Substitutions in a nanobody against a Vigna cupin protein

The target is the (S)-ureidoglycine aminohydrolase cupin domain-containing protein from Vigna, possibly a single domain of it.

Target sequence: MSNVIEKLGLKIIRNPPEEMLTELGVRQWTRWSCPPKSFHWIYGFKETCYILEGKVKITIKNESVEIVAGDLVVFPKGMSCTWDILVAVDKHFSYA

Starting nanobody, numbered sequentially along the chain: QVQLVESGGGLVQAGGSLRLSCAASGSSLRFPLSGWYRQAPGKERELVAAILTNGRTNYADSVKGRFTISRDNAKNTVYLQMNSLKPEDTAVYYCNFEGTYPSIDDDNPGQYWGKGTPVTVSS

Folding the sequences together gives this model.
């Protein structure tokens, strides 16, 4: 059963069923990889991503949430956050 | 090396208009997403408007109906037409270009920022 977390405006669906990923077309989205590093990001459009590998601490207004492999994550437009990549990340993402 | 140059800021009375422009130079990189952000003193930088190369736009609620973002893809230039300006629009305005992943700069995850152009709206 998928675990859904809504925190700090971020929506995380942990281990969504494969039929959900197929319906959204996740595996056809752009692929992105990044080694451990820290950076700031401000979203101009809603971004949905699926984490294939990695561990990232997302900090929003001094509060944090961790995203890991198997997470489907929605970043709302206008969100300002810090990415702390603790384990190298590999993901699919889309602006839709 | 990508360089972003904003222009068009300044001092204007409430109700007035300004047009900002920002050109990305020094590279032939494609930038599928660009936008305008602003930061008032003591506040966080916030989204004002964003635009994709296909013309799809987003606006902050506070500027809808007053501001219009547009883009000239051939010139890698993004514009912000700001009408019906209010004192609460006073801020430094920054342009942003988001590049294709992975970034050609290994230390840059894909967002490039201008130096900012100040806008002051007097009552």
């Amino acid at each position: 059963m998928s675990n859904v977390i809504e925190k700090l405006g971020l929506k995380i669906i942990r281990n969504p069923p494969e039929e959900m990923l197929t319906e959204l077309g996740v595996r056809q989205w752009t692929r992105w990889s990044c080694p451990p590093k820290s950076f700031h990001w401000i979203y101009g459009f809603k971004e949905t991503c699926y984490i294939l590998e990695g561990k990232v601490k997302i900090t929003i207004k001094n509060e944090s949430v961790e995203i890991v492999a198997g997470d489907l994550v929605v970043f709302p437009k206008g969100m300002s956050c810090t990415w702390d990549i603790l384990v190298a990340v590999d993901k699919h993402f889309s602006y839709a | 090396q990508v360089q972003l140059v904003e222009s068009g800021g300044g001092l204007v009375q409430a109700g007035g208009s300004l047009r900002l422009s920002c050109a990305a130079s020094g590279s032939s990189l494609r930038f599928p997403l660009s936008g305008w952000y602003r930061q008032a003193p003591g506040k966080e930088r916030e989204l004002v408007a964003a635009i994709l190369t296909n013309g799809r736009t987003n606006y902050a609620d506070s500027v809808k109906g007053r501001f219009t973002i547009s883009r000239d893809n051939a010139k890698n230039t993004v514009y912000l037409q700001m009408n019906s300006l209010k004192p609460e629009d006073t801020a430094v305005y920054y342009c942003n270009f988001e590049g294709t992943y992975p970034s050609i700069d290994d230390d840059n995850p894909g967002q490039y920022w201008g130096k900012g152009t100040p806008v002051t709206v007097s009552s």

All structures and outcomes here are computed predictions, with no experimental backing.

The first step is P109M, in the binder's CDR3, where the proline rests against the target's Phe39 and Trp41. The substitution is predicted to weaken affinity. Methionine keeps Phe39 and reaches Trp32 and Lys37 but leaves Trp41, and its flexibility may cost the loop some order. The starting design remains the current lead.

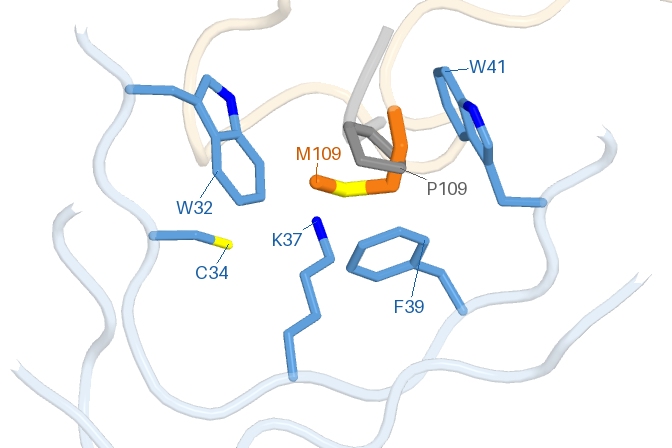
P109M near target Trp32, Lys37, Phe39 and Trp41, with the old side chain gray, the new one orange and target residues blue. Only one of the repeated predictions is pictured each time, with dashes for its possible hydrogen bonds; the text follows the consensus of the predictions, so the two can differ.

Next, I104V shortens a CDR3 side chain that has no lasting contact with the target. Computed binding is about unchanged from the current lead. Valine only grazes the target's Ser33, so there is probably little to gain or lose in this pose, and it is not kept.

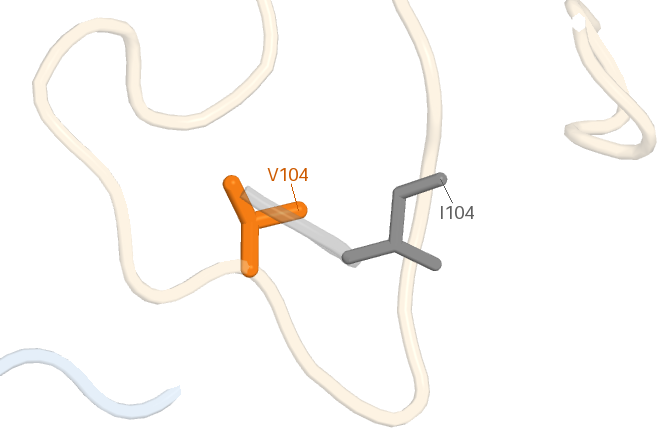
I104V, with the old binder laid onto the new pose and no target residue close enough to draw.

E98Q and P109L come together in CDR3. Glu98 lies against the target's Trp41 and hydrogen-bonds to Tyr95, near the like-charged Glu47, while Pro109 touches Phe39 and Trp41. The variant is predicted to bind less strongly. Glutamine removes the charge but loses the Tyr95 bond, and leucine, like methionine, gives up Trp41 and reaches Lys37. Either substitution could be responsible.

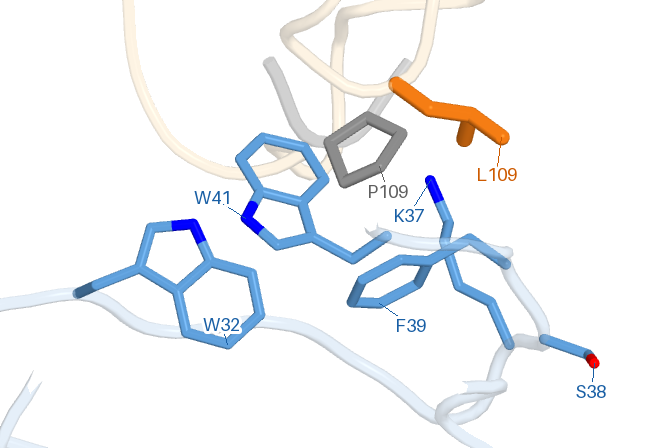
P109L beside target Lys37, Phe39 and Trp41.

The following step pairs L52I with G110R. Leu52, in CDR2, sits against the target's Phe45 and Tyr95, and Gly110, in CDR3, brushes Trp41. The prediction marks the pair as affinity-lowering. Isoleucine retains only Phe45, and arginine adds no firm contact. Branching nearer the backbone may put Tyr95 out of reach, although the arginine could also contribute.

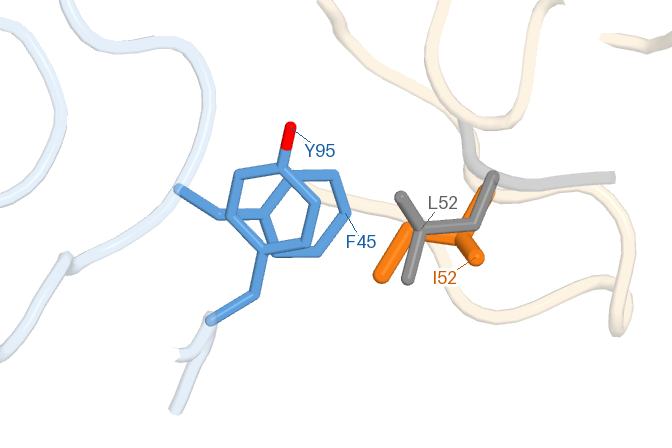
L52I beside target Phe45 and Tyr95.

T57M and Q111F follow. Thr57, in CDR2, skims the target's Phe45, while Gln111, in CDR3, lies on Trp41 and hydrogen-bonds to the Ile42 backbone. This variant is modelled as the weaker binder. Methionine remains peripheral, and phenylalanine meets Trp32, Phe39 and Trp41 but cannot make the hydrogen bond. The extra aromatic packing may not repay that loss.

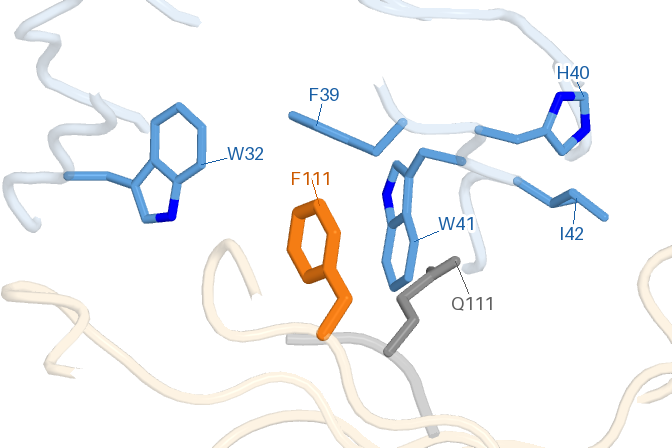
Q111F among target Trp32, Phe39, Trp41 and Ile42.

N58S alters a CDR2 residue that hydrogen-bonds to the backbone of the target's Gly44 and touches Phe45 and Lys77. It improves predicted affinity and becomes the current lead. Serine preserves the bond and the Phe45 contact while releasing Lys77. Elsewhere, the binder's Ile104 meets Trp32 and Lys37, Pro109 leaves Phe39 and Trp41, and Arg56 bonds to the Tyr95 backbone, as it also does in some unretained variants. A smaller polar residue may let the binder settle more comfortably.

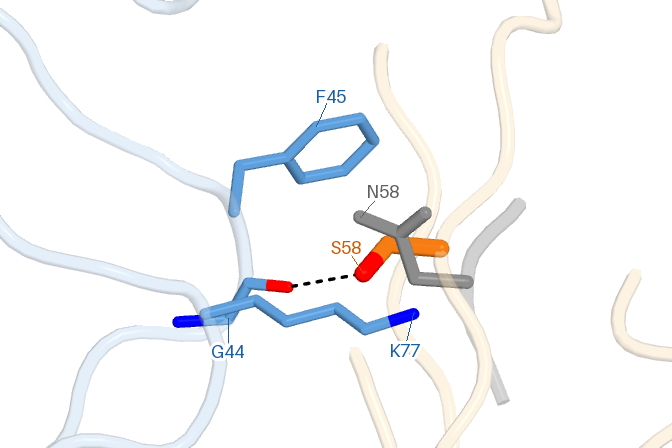
N58S beside target Gly44, Phe45 and Lys77.

S103Y replaces a CDR3 serine that hydrogen-bonds to the backbone of the target's Ser33. Computed binding stays about level with the current lead. Tyrosine trades the bond for packing against Cys34 and Pro35, and the binder's Asp61 gains a salt bridge to Lys77. These effects may roughly cancel, and serine stays.

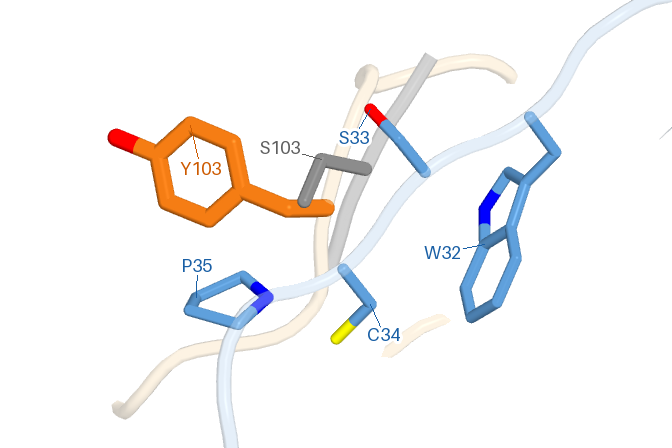
S103Y beside target Ser33, Cys34 and Pro35.

P32L and G110P are then made together. Pro32, in CDR1, has no settled contact, and Gly110 only brushes the target's Trp41. The variant is predicted to bind more strongly, and both substitutions carry forward. Leucine reaches the target's Phe93 and Tyr95, while the new proline lies against Lys37, Phe39 and Trp41. The binder's Gln111 also gains a bond to the His40 backbone. Added nonpolar packing and a stiffer CDR3 are both plausible reasons, and their shares cannot be separated.

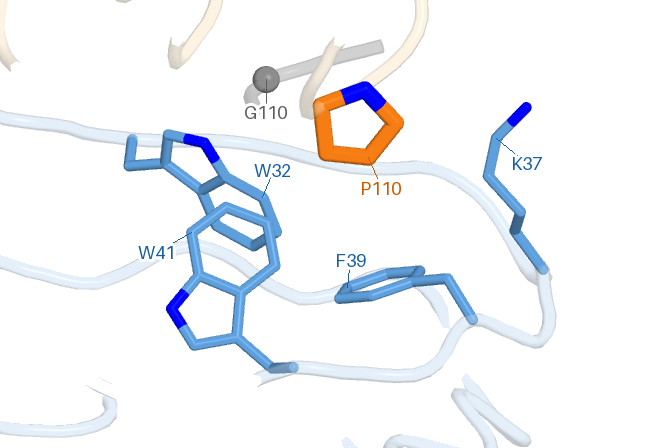
G110P beside target Trp32, Lys37, Phe39 and Trp41.

Y101Q changes a CDR3 tyrosine that rests against the target's Thr30, Trp32 and Phe93. The prediction classes it as affinity-lowering. Glutamine scarcely reaches Trp32, and the binder's Gln111 loses its His40 bond. A broad ring probably covers this aromatic patch better than a slender polar chain can.

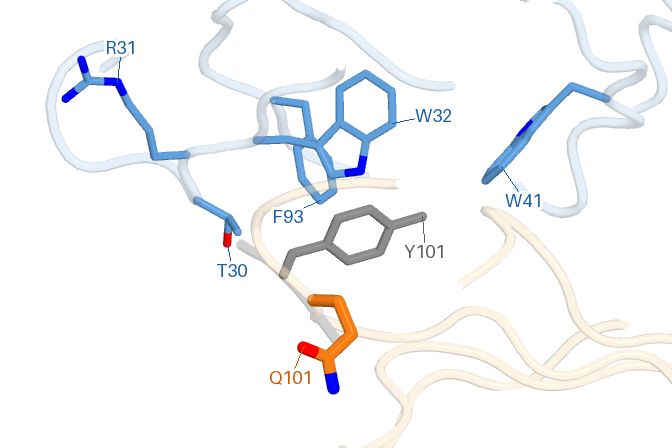
Y101Q near target Thr30, Trp32 and Phe93.

I104V returns, now with D105T. Neither CDR3 residue holds a steady target contact in the current lead. The variant is modelled as the stronger binder and takes over as the current lead. Valine nestles against the target's Trp32, Cys34, Pro35 and Lys37 and forms a backbone-to-backbone hydrogen bond with Ser33, while threonine makes no lasting contact. Since I104V alone was neutral earlier, this fit may depend on the threonine, on the substitutions adopted in between, or on both.

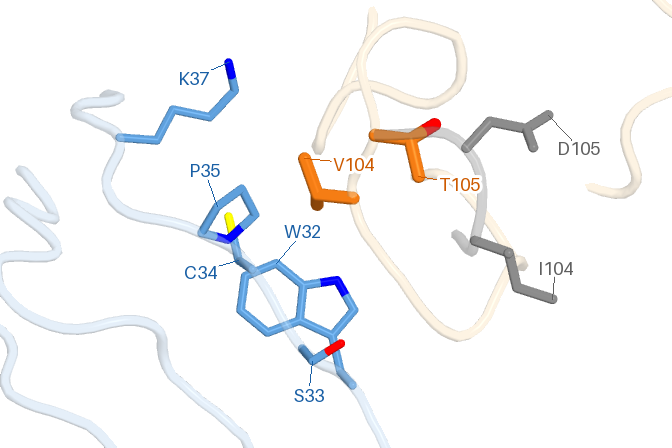
I104V and D105T near target Trp32, Ser33, Cys34, Pro35 and Lys37, with the old binder laid onto the new pose.

L32I and L52P change binder leucines that share the target's Tyr95, with Leu32 also touching Phe93 and Leu52 touching Phe45. Predicted affinity falls sharply. Each new residue loses Tyr95 while keeping its other partner, and the binder's Arg56 loses its bond to that residue's backbone. Uncovering the tyrosine is a likely cause, and proline may also strain CDR2.

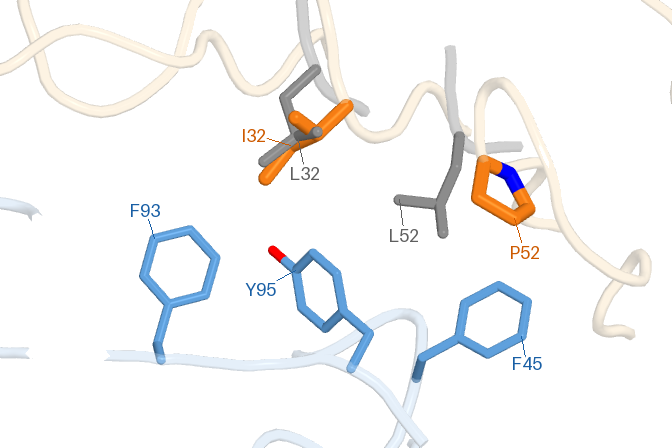
L32I and L52P beside target Phe45, Phe93 and Tyr95.

The next step combines L52V and P110S. Leu52 bridges the target's Phe45 and Tyr95, and Pro110 lies against Lys37 and Phe39. Computed binding is far weaker than for the current lead. Valine reaches only Phe45, serine makes no stable contact, and the binder's Ser103 and Val104 lose part of their hold. Lost packing and a looser CDR3 probably add up.

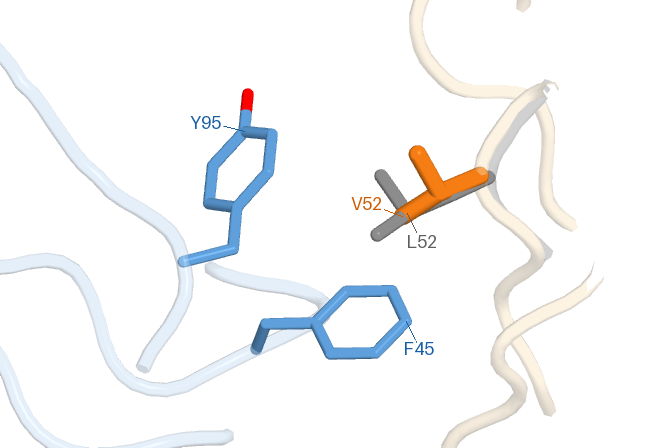
L52V beside target Phe45 and Tyr95.

S103A and V104G trim neighbouring CDR3 residues. Ser103 hydrogen-bonds to the target's Ser33, and Val104 bonds to that residue's backbone while touching Trp32, Cys34, Pro35 and Lys37. The variant is expected to bind less strongly. Alanine finds Trp32 and a backbone bond to Ser33, but glycine only skims the surface. Because position 103 tolerated tyrosine earlier, losing valine is the likelier cause, though it is not isolated.

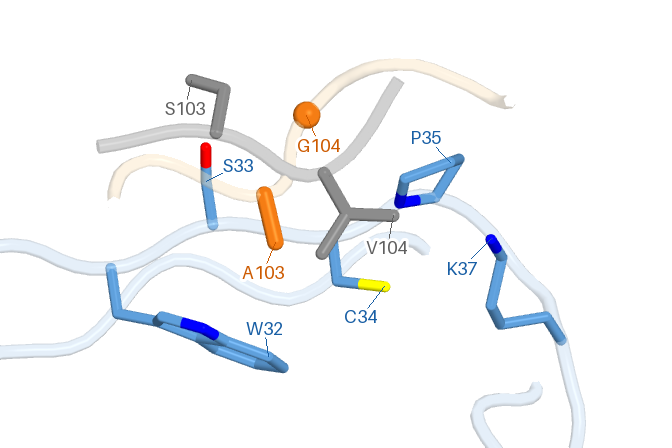
S103A and V104G beside target Trp32, Ser33, Cys34, Pro35 and Lys37.

Q111V replaces the glutamine that now lies on the target's Trp41 and hydrogen-bonds to the His40 backbone. It is predicted to be affinity-lowering. Valine keeps the packing but loses the bond. Together with the earlier phenylalanine variant, this suggests that the position needs a polar tip able to reach the target's backbone.

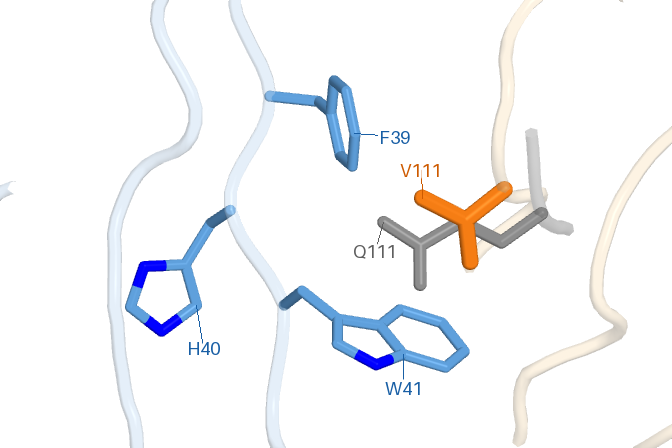
Q111V beside target Phe39, His40 and Trp41.

L32S is paired with E98P. Leu32 covers the target's Phe93 and Tyr95, while Glu98 touches Trp41 and Tyr95 and hydrogen-bonds to the latter. The result is a weaker predicted binder. Serine has no firm contact, proline merely grazes Trp41, and the binder's Leu33 also slips off Tyr95. Both substitutions likely leave this aromatic surface poorly covered.

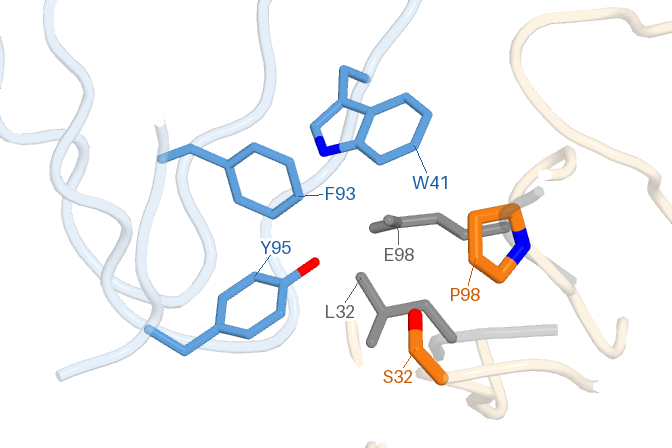
L32S and E98P near target Trp41, Phe93 and Tyr95.

L32R and L52Q put polar side chains in place of the leucines that cover the target's Phe45, Phe93 and Tyr95. The pair greatly weakens predicted affinity. Arginine finds no steady partner, and glutamine keeps only Phe45. Both are long enough in principle, which suggests that leucine's shape and nonpolar character matter here.

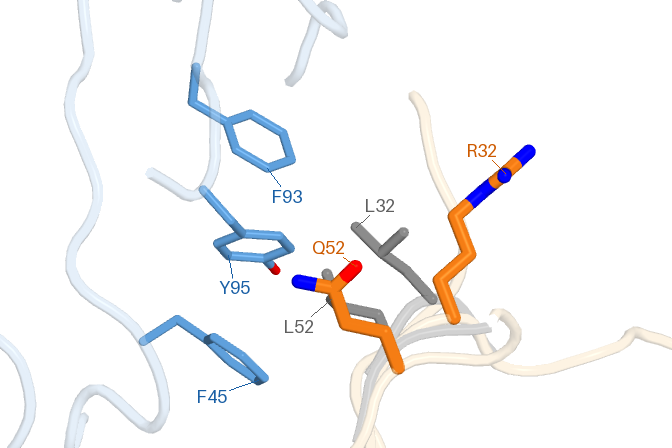
L32R and L52Q near target Phe45, Phe93 and Tyr95.

L33D comes with S103N. Leu33, in CDR1, rests on the target's Phe45 and Tyr95, and Ser103 hydrogen-bonds to Ser33. Computed binding is weakened relative to the current lead. Asparagine preserves its bond, but aspartate hardly reaches Tyr95, and the binder's Leu32 loses Phe93 and Tyr95. A charge in this nonpolar cluster is the more probable cause.

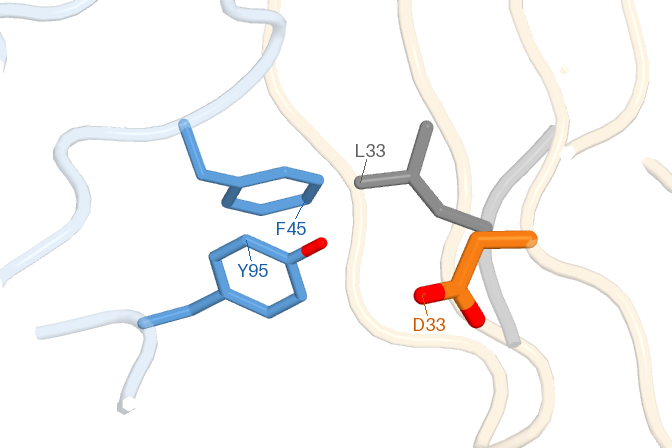
L33D near target Phe45 and Tyr95.

The best design overall carries P32L, N58S, I104V, D105T and G110P. Its modelled interface is confident, and it is predicted to bind far better than the starting nanobody.

Final sequence: QVQLVESGGGLVQAGGSLRLSCAASGSSLRFLLSGWYRQAPGKERELVAAILTNGRTSYADSVKGRFTISRDNAKNTVYLQMNSLKPEDTAVYYCNFEGTYPSVTDDNPPQYWGKGTPVTVSS

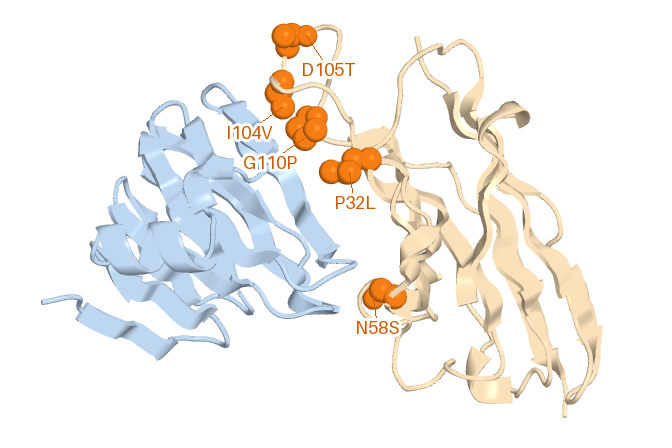
The final complex, with the target pale blue, the binder pale orange and the side chains that differ from the start as orange spheres.

The predictions favor nonpolar cover for the target's Phe45, Phe93 and Tyr95, supplied by leucines at binder positions 32, 33 and 52. Every large setback includes a replacement of Leu52 and a lost Tyr95 contact, though always alongside another substitution. Nearby, they favor a small hydrogen-bonding serine at 58 facing the target's Gly44. The binder's framework residues Tyr37, Arg45 and Leu47 complete the interface around the target's Ile42, Gly44 and Gly78, but are untested.

In CDR3, the predictions favor glutamate at 98 bonding to the target's Tyr95, an aromatic residue at 101, valine at 104 against the stretch from Trp32 to Lys37, proline at 110 against Lys37 and Phe39, and glutamine at 111 reaching the target's backbone. Position 103 appears more tolerant, and the role of Thr105 is unresolved. They disfavor polar, shortened or differently branched replacements for the leucines, longer nonpolar chains in place of Pro109, glycine at 104, and giving up the hydrogen bond at 111 for packing alone.